# Editing a nanobody against a bacterial diphosphokinase

How does a binder settle into a site where acidic and basic side chains lie among hydrophobic patches and exposed backbone? Covering nonpolar surface is favorable, but every polar group stripped of water needs a new partner. Here a 119-residue nanobody faces that problem on 2-amino-4-hydroxy-6-hydroxymethyldihydropteridine diphosphokinase from Gammaproteobacteria.

Target sequence: MIVYLGVGSNIDADHHINIAKQAIQTYYPSSQFSRTFESEAVGFVGDNFLNLVAEIETSTPLEQLIEDIKHLEDQLGRVRGGEKFSSRTIDIDILLYGDLICEKPIVLPRDEILENAYVLWPLSEMRPLLKVPGSNQTYSQKWQAFNKDSQKIVPLDKNG

Starting nanobody: QVQLVESGGGVVQPGRSLRLSCAASGFDVSRYDMGWYRQAPGKQRELVAYIDSYRGEIRYADSVKGRFTISRDNSKNTMYLQMNSLKPEDTAVYYCARVDRFGPGLAYWGQGTQVTVSS

Predicted starting complex, target first:
Amino acid sequence: MIVYLGVGSNIDADHHINIAKQAIQTYYPSSQFSRTFESEAVGFVGDNFLNLVAEIETSTPLEQLIEDIKHLEDQLGRVRGGEKFSSRTIDIDILLYGDLICEKPIVLPRDEILENAYVLWPLSEMRPLLKVPGSNQTYSQKWQAFNKDSQKIVPLDKNG
Amino acid sequence: QVQLVESGGGVVQPGRSLRLSCAASGFDVSRYDMGWYRQAPGKQRELVAYIDSYRGEIRYADSVKGRFTISRDNSKNTMYLQMNSLKPEDTAVYYCARVDRFGPGLAYWGQGTQVTVSS
């Protein structure tokens, strides 16, 4: 099963992104990563975010994978609410689980893939021929149609 | 297009109850993490209650556990905060928010509703 993960951080983000990539590679040795992208915090005063998409291969069922990813976030020092309102040490979300379309145990595909440049750009660049589940359109076609002026985001080169 | 409208705030005596509502439009509340936050004068905005989009798991700040209940009515696209046994320390502006789990922001907030608990 090919799975896509969204990864993000805005606290010491270069460091936390790097340790997340290392941890993902340790647990999923065939993992591959998009370029890292930088965007300004929206809706609060905070440091810039770094985001990327990871591709992993696993035989783990979706329900167990959700729990495995949650434990990985906790190991990486994720703060869930509390301290700083919107500060994120590290977040790792399952974006796609193969071509599965479901409402439970979580909604897949995630809506943020098509709504947010910090997911759509890295995914479409990484896998331009990948089709949106249930559609004949590719993520590259979705990125071409995306209103790029609606969100401020820039790629980083060779940080990893 | 995404809009969150809070209502139900007011001035109440200690020990009384209020129910806050957050009417959402432009998105389905069941598909996103949602939260109630509050900000007292001179303090940072803090999480009060949170409902997860994965399994609907609910989390409360320790200071409100047992007194506050978050819920949502998906047919009305509305989130609620039932606040019982209100204390003066609950005085704050209360905000509902759509929470972006791994992205750059909490881009979607309501304007807030004032809750004042005073004798």
């Amino acid at each position: 099963m090919i799975v896509y993960l969204g990864v993000g951080s805005n606290i010491d983000a270069d460091h936390h992104i790097n340790i997340a990539k290392q941890a993902i590679q340790t647990y999923y040795p065939s993992s591959q990563f998009s370029r890292t992208f930088e965007s300004e915090a929206v809706g609060f005063v905070g440091d810039n975010f770094l985001n990327l998409v990871a591709e992993i291969e696993t035989s783990t069922p979706l329900e167990q994978l959700i729990e495995d990813i949650k434990h990985l976030e906790d190991q990486l020092g994720r703060v869930r609410g509390g301290e700083k309102f919107s500060s994120r040490t590290i977040d790792i979300d399952i974006l796609l689980y193969g071509d599965l379309i479901c409402e439970k145990p979580i909604v897949l595909p995630r809506d943020e893939i098509l709504e947010n440049a910090y997911v759509l750009w890295p995914l479409s660049e990484m896998r331009p021929l990948l089709k949106v589940p249930g559609s004949n359109q590719t993520y590259s076609q979705k990125w071409q149609a995306f209103n790029k002026d609606s969100q401020k985001i820039v790629p980083l080169d060779k940080n990893g | 297009q995404v809009q969150l409208v809070e209502s139900g705030g007011g001035v109440v005596q200690p020990g009384r109850s209020l129910r806050l509502s957050c009417a959402a439009s432009g998105f389905d509340v069941s598909r996103y993490d949602m939260g109630w936050y509050r900000q007292a004068p001179g303090k940072q905005r803090e999480l009060v209650a949170y409902i997860d989009s994965y399994r609907g798991e609910i989390r409360y700040a320790d200071s409100v556990k047992g007194r506050f209940t978050i819920s949502r009515d998906n047919s009305k696209n509305t989130m609620y905060l039932q606040m019982n046994s209100l204390k003066p320390e609950d005085t704050a502006v209360y905000y509902c928010a759509r929470v972006d789990r791994f992205g750059p922001g909490l881009a979607y907030w309501g304007q807030g509703t004032q809750v004042t608990v005073s004798s």

All structures and binding outcomes here are computed rather than measured. Numbering runs sequentially along each chain, not by an antibody scheme. Each mutant is built from and compared with the baseline, the best design so far. Edited residues belong to the binder, and the partners they contact belong to the target.

Mutant 1. P104L replaces a CDR3 proline that rests against target S39, F49 and Y118 and shares a backbone hydrogen bond with V42. The edit makes the binder far worse at binding in the prediction. No reliable pose emerges, so there are no new contacts to interpret. Leucine may be too bulky here.

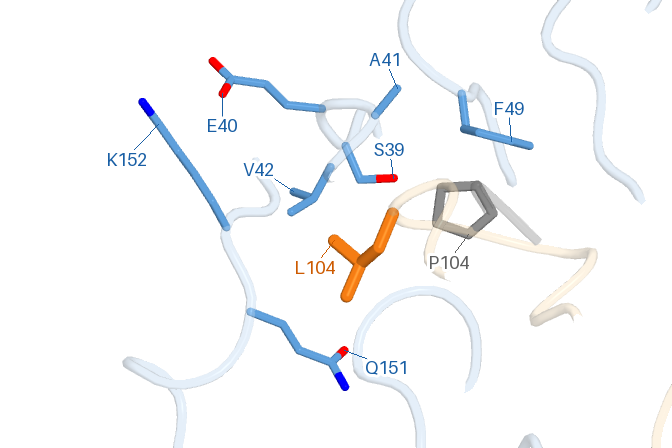
P104L near target S39, V42 and F49, with the old side chain gray, the new one orange and target residues blue. The close-ups each come from a single predicted structure, whose polar contacts are dashed; some don't hold up in repeat predictions, and the text doesn't count them.

Mutant 2. P104F puts an aromatic ring in place of the same proline, beside target F49 and Y118. The model expects binding to fall steeply. The pose is again uncertain, but the two results suggest little room for a larger side chain.

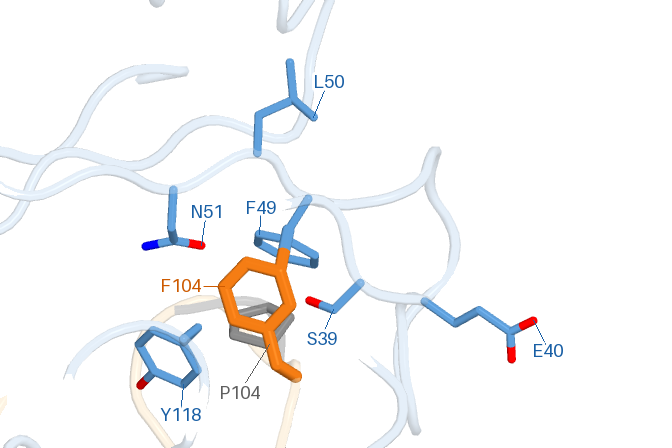
P104F near target F49, N51 and Y118.

Mutant 3. R55Y replaces a CDR2 arginine that forms a salt bridge with target E67. Predicted binding far surpasses that of the baseline, and the edit is kept. Y55 lies against I66 and K70 and hydrogen-bonds to E73. Its neighbor Y54 gains contact with D93 and R110 and a hydrogen bond to the I94 backbone, while binder S53 loses its bond to R110. Tyrosine probably suits this helix because its ring covers nonpolar surface while its hydroxyl can reach a carboxylate.

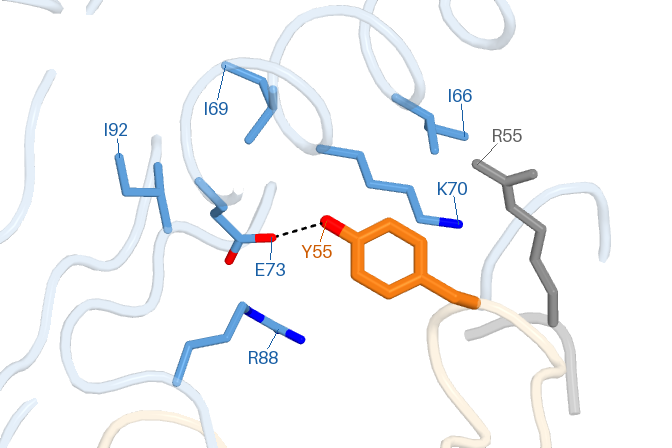
R55Y near target I66, K70 and E73, with the old binder laid onto the new pose.

Mutant 4. F102G removes a CDR3 ring that contacts target G6, D91, D93, L95, Y118 and V119. The computed result is a gain in binding, and this becomes the baseline. G102 keeps the backbone hydrogen bond to N51, and binder D100 gains a bond to N116, though it also approaches the like-charged E115. Burying a ring against two aspartates may have cost more than its packing returned.

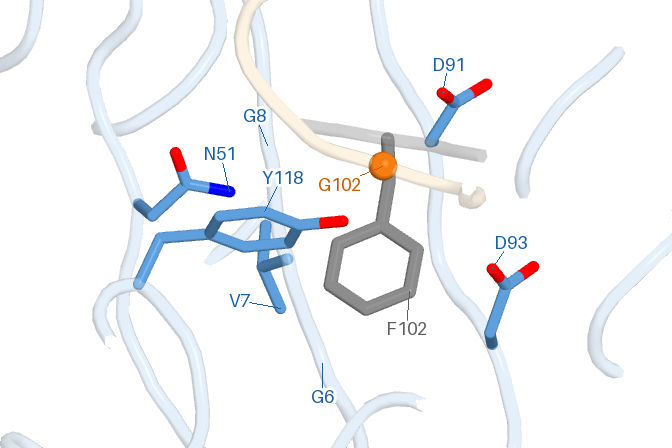
F102G near target N51, D91, D93 and Y118.

Mutant 5. V99G+P104G+L106K alters three CDR3 residues: V99 grazes target R88, P104 lies against S39, V42, F49 and Y118, and L106 pairs its backbone with V42. The edits leave predicted binding about equal to the baseline's and are not kept. The G104 backbone bonds to R88, while K106 contacts V42 and bonds to N116. Gains and losses may be cancelling.

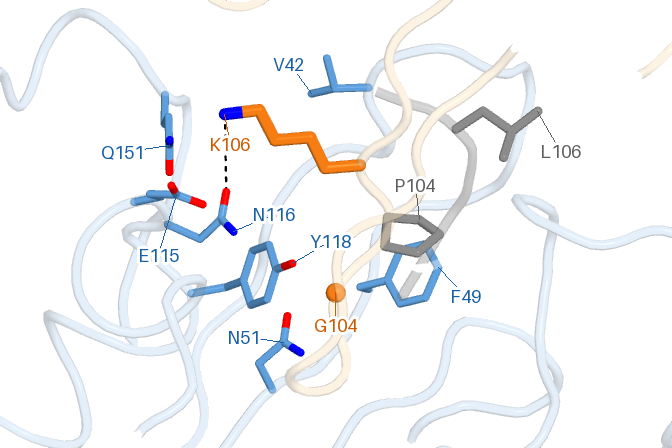
P104G+L106K near target V42, N116 and Y118, with the old binder laid onto the new pose.

Mutant 6. V99G alone removes the valine that brushes target R88. Modelled affinity drops, so valine stays. G99 only skims F85, and the contacts do not explain the loss. The result suggests that P104G+L106K offset a cost in mutant 5.

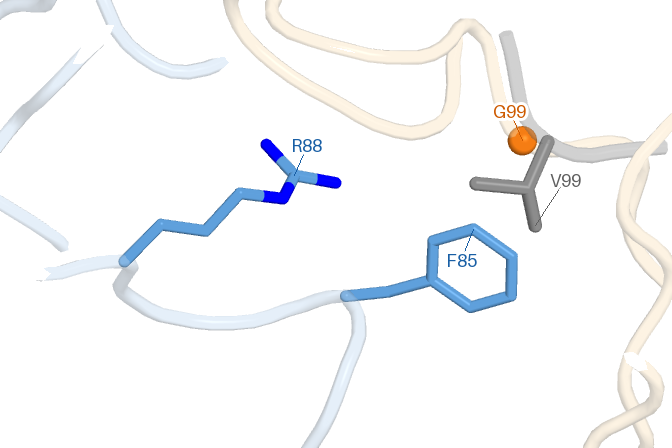
V99G near target F85 and R88.

Mutant 7. Y54K+D100T+G102K replaces the tyrosine touching target D93, I106 and R110, the aspartate bonded to N116 and the glycine bonded to N51. These edits make predicted binding far worse. Both lysines form salt bridges with D91 and D93, and T100 bonds to Y118. However, the pose shifts, separating binder Y55 from I66 and binder E57 from K70. The added salt bridges apparently cannot repay that disruption, though no single edit can be blamed.

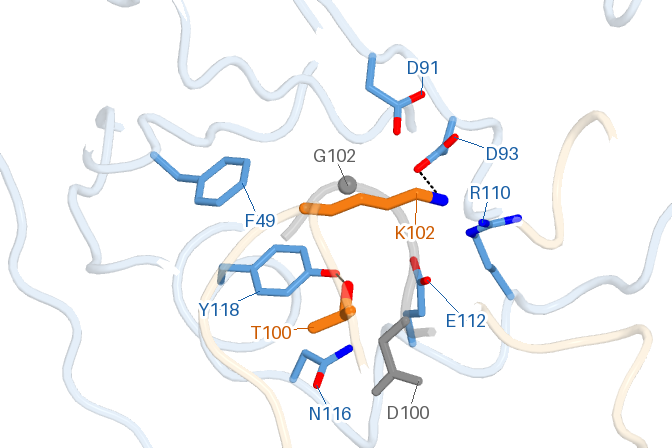
D100T+G102K near target D91, D93, E112 and Y118.

Mutant 8. V99Y enlarges the residue that lightly touches target R88. The model expects binding to hold, and the baseline stands. Y99 also makes little contact with R88, while nearby binder backbone gains hydrogen bonds to E112 and Y118. This position seems to tolerate bulk without profiting from it.

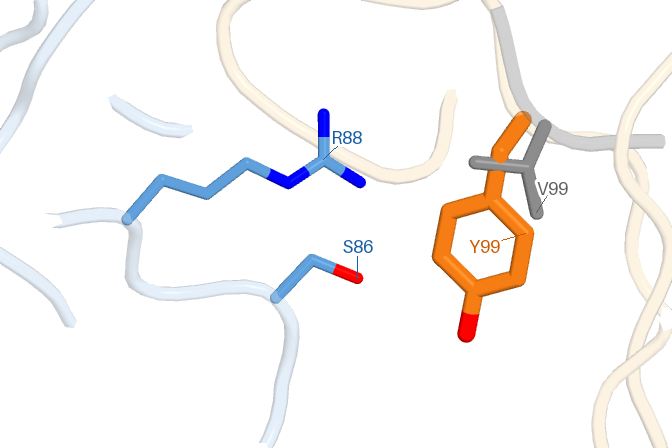
V99Y near target S86 and R88.

Mutant 9. D28P+V99G+D100S changes a CDR1 aspartate with no lasting contact, the valine near target R88 and the aspartate bonded to N116. Predicted binding trails that of the baseline. P28 and G99 find no stable partner, and S100 bonds through its backbone to R88. Since V99G is unfavorable alone, it may account for the loss.

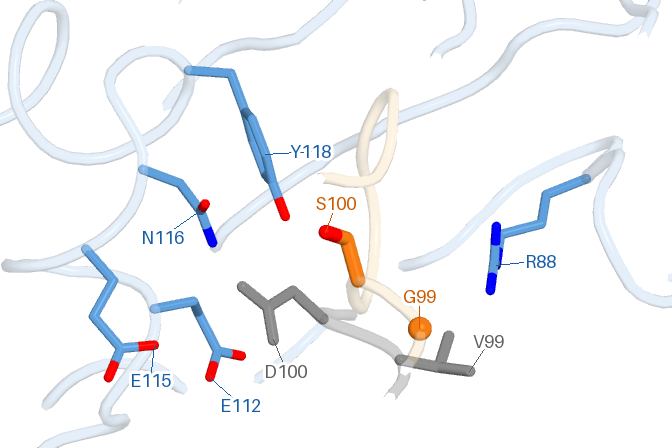
V99G+D100S near target R88, E115 and N116.

Mutant 10. P104G+L106K+A107V changes the proline against target S39, V42, F49 and Y118, the leucine whose backbone pairs with V42, and an alanine with no consistent partner. The computed result is a gain over the baseline, and all three edits are kept. The G104 backbone bonds to R88, K106 leans on V42, and V107 contacts F44 while pairing its backbone with V42. Valine plausibly suits this hydrophobic loop. However, this mutant differs from mutant 5 in both retaining V99 and adding V107, so A107V cannot take sole credit.

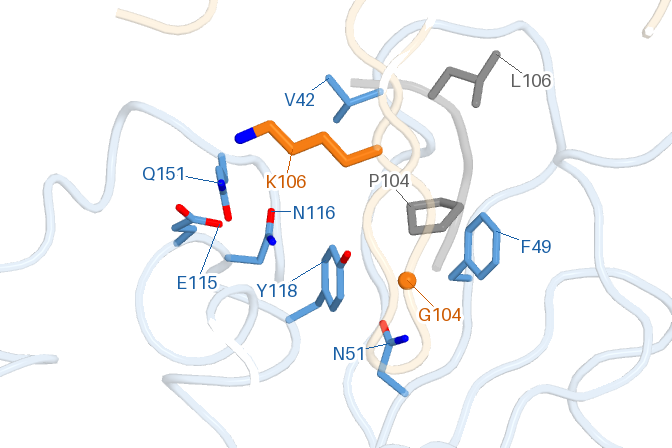
P104G+L106K near target V42, F49 and Y118, with the old binder laid onto the new pose.

Mutant 11. R59I+G102E+G105D replaces a CDR2 arginine grazing target R80 and two glycines whose backbones now bond to D93 and V42, respectively. Together the edits render the binder far weaker in the model. I59 touches G81, E102 sits roughly where phenylalanine did, beside D93, and D105 loses the V42 bond. Burying one carboxylate next to another is a likely contributor.

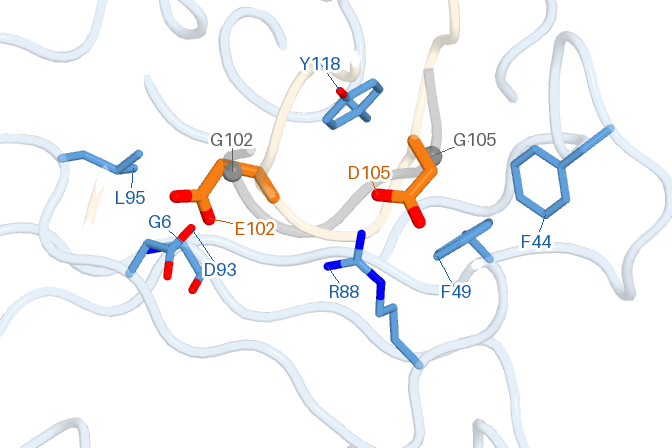
G102E+G105D near target F49, D93, L95 and Y118.

Mutant 12. R31A truncates a CDR1 arginine that forms salt bridges with target E103 and D111, lies against target V107 and makes a backbone hydrogen bond to R110. Predicted affinity falls sharply. A31 retains only a glancing contact with R110, and binder Y32 loses contact with E112. The arginine appears to anchor this loop.

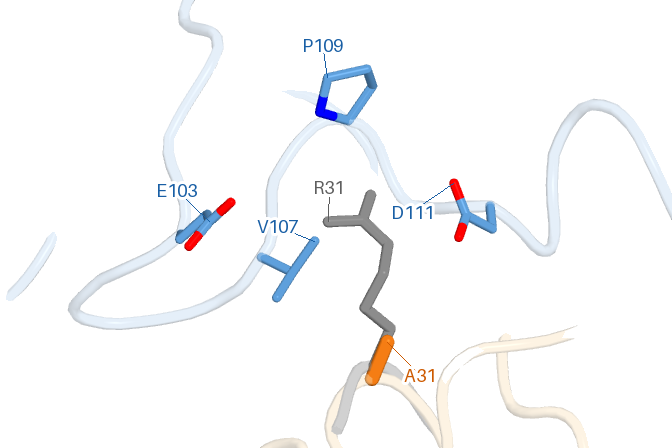
R31A near target E103, V107 and D111.

Mutant 13. R31H substitutes histidine for that arginine, the partner of target E103 and D111. The binder is predicted to bind much as before, and arginine stays. H31 hydrogen-bonds to both acids and preserves the contacts with target V107 and R110. Reach and hydrogen bonding may therefore matter more here than a full positive charge.

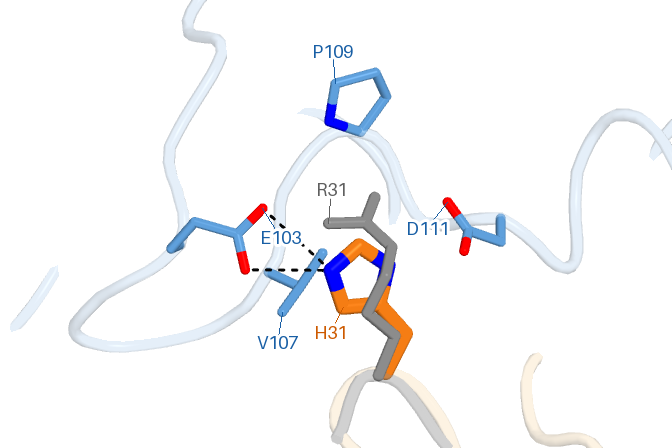
R31H near target E103, V107 and D111.

Mutant 14. Y54T+Y55R+G105N replaces the tyrosine against target D93, I106 and R110, the tyrosine against I66 and K70, and the glycine bonded to V42. The model expects binding to fall far below the baseline. T54 touches I66 and I106 but lacks the I94 bond, and R55 returns to E67. N105 keeps the V42 bond and adds others to S39 and N51. Undoing R55Y probably contributes, given mutant 3.

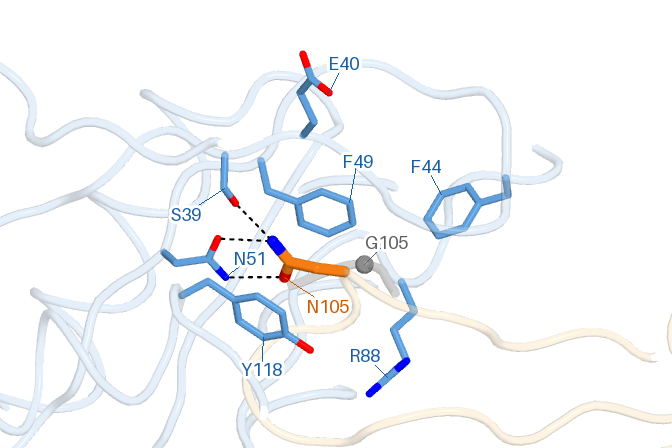
G105N near target S39, F49, N51 and Y118.

Mutant 15. D100S+G102R+G104P changes the aspartate bonded to target N116 and the glycines whose backbones bond to D93 and R88. Predicted binding lags far behind the baseline's. S100 makes little contact, R102 forms salt bridges with D91 and D93, and P104 meets S39 and E40. The pose shifts, and binder R31 loses target V107 and R110. As in mutant 7, a long cation at 102 may displace the binder, although the other edits cloud that inference.

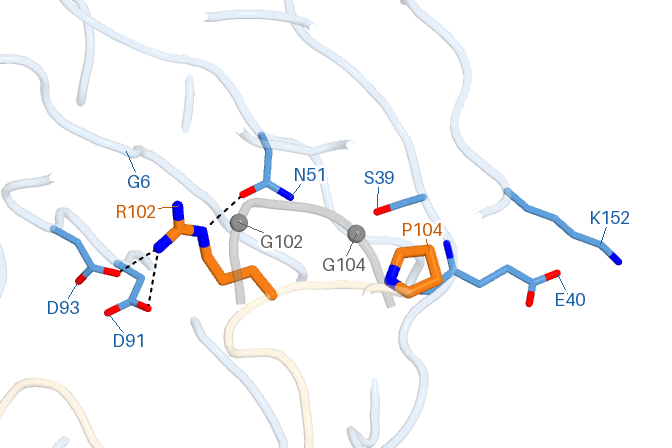
G102R+G104P near target S39, E40, D91 and D93, with the old binder laid onto the new pose.

The best design overall is mutant 10, which carries R55Y+F102G+P104G+L106K+A107V. It is predicted to bind far better than the start, and its interface is modelled with confidence.

Final sequence: QVQLVESGGGVVQPGRSLRLSCAASGFDVSRYDMGWYRQAPGKQRELVAYIDSYYGEIRYADSVKGRFTISRDNSKNTMYLQMNSLKPEDTAVYYCARVDRGGGGKVYWGQGTQVTVSS

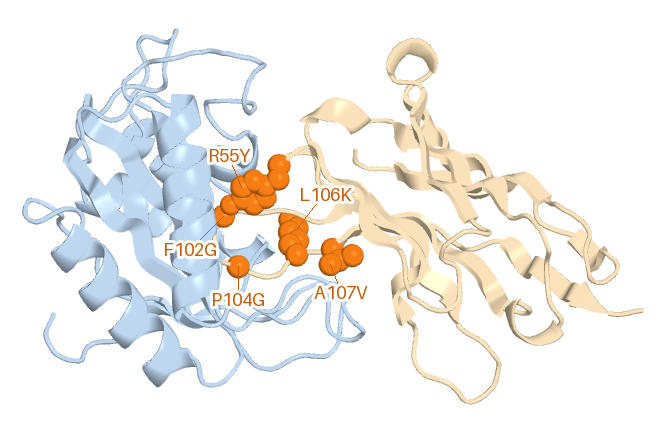
The final complex, with the target pale blue, the binder pale orange and side chains that differ from the start as orange spheres.

Against this target, the predictions favor side-chain anchors in CDR1 and CDR2. Binder position 31 needs a hydrogen-bond donor that reaches target E103 and D111, such as arginine or histidine. Tyrosine at 55 combines packing with a polar contact, as does tyrosine at 54, though that position is never changed alone.

In CDR3, the predictions favor backbone contacts: glycine at 102, and G104, K106 and V107 as a set, with binder residues 105 to 107 running along target V42. Position 99 accepts valine or tyrosine. They disfavor alanine at 31, glycine at 99 and bulky hydrophobic residues at 104. Charged side chains at 102 also look best avoided, since every combination containing one has much weaker predicted binding, even when it forms salt bridges.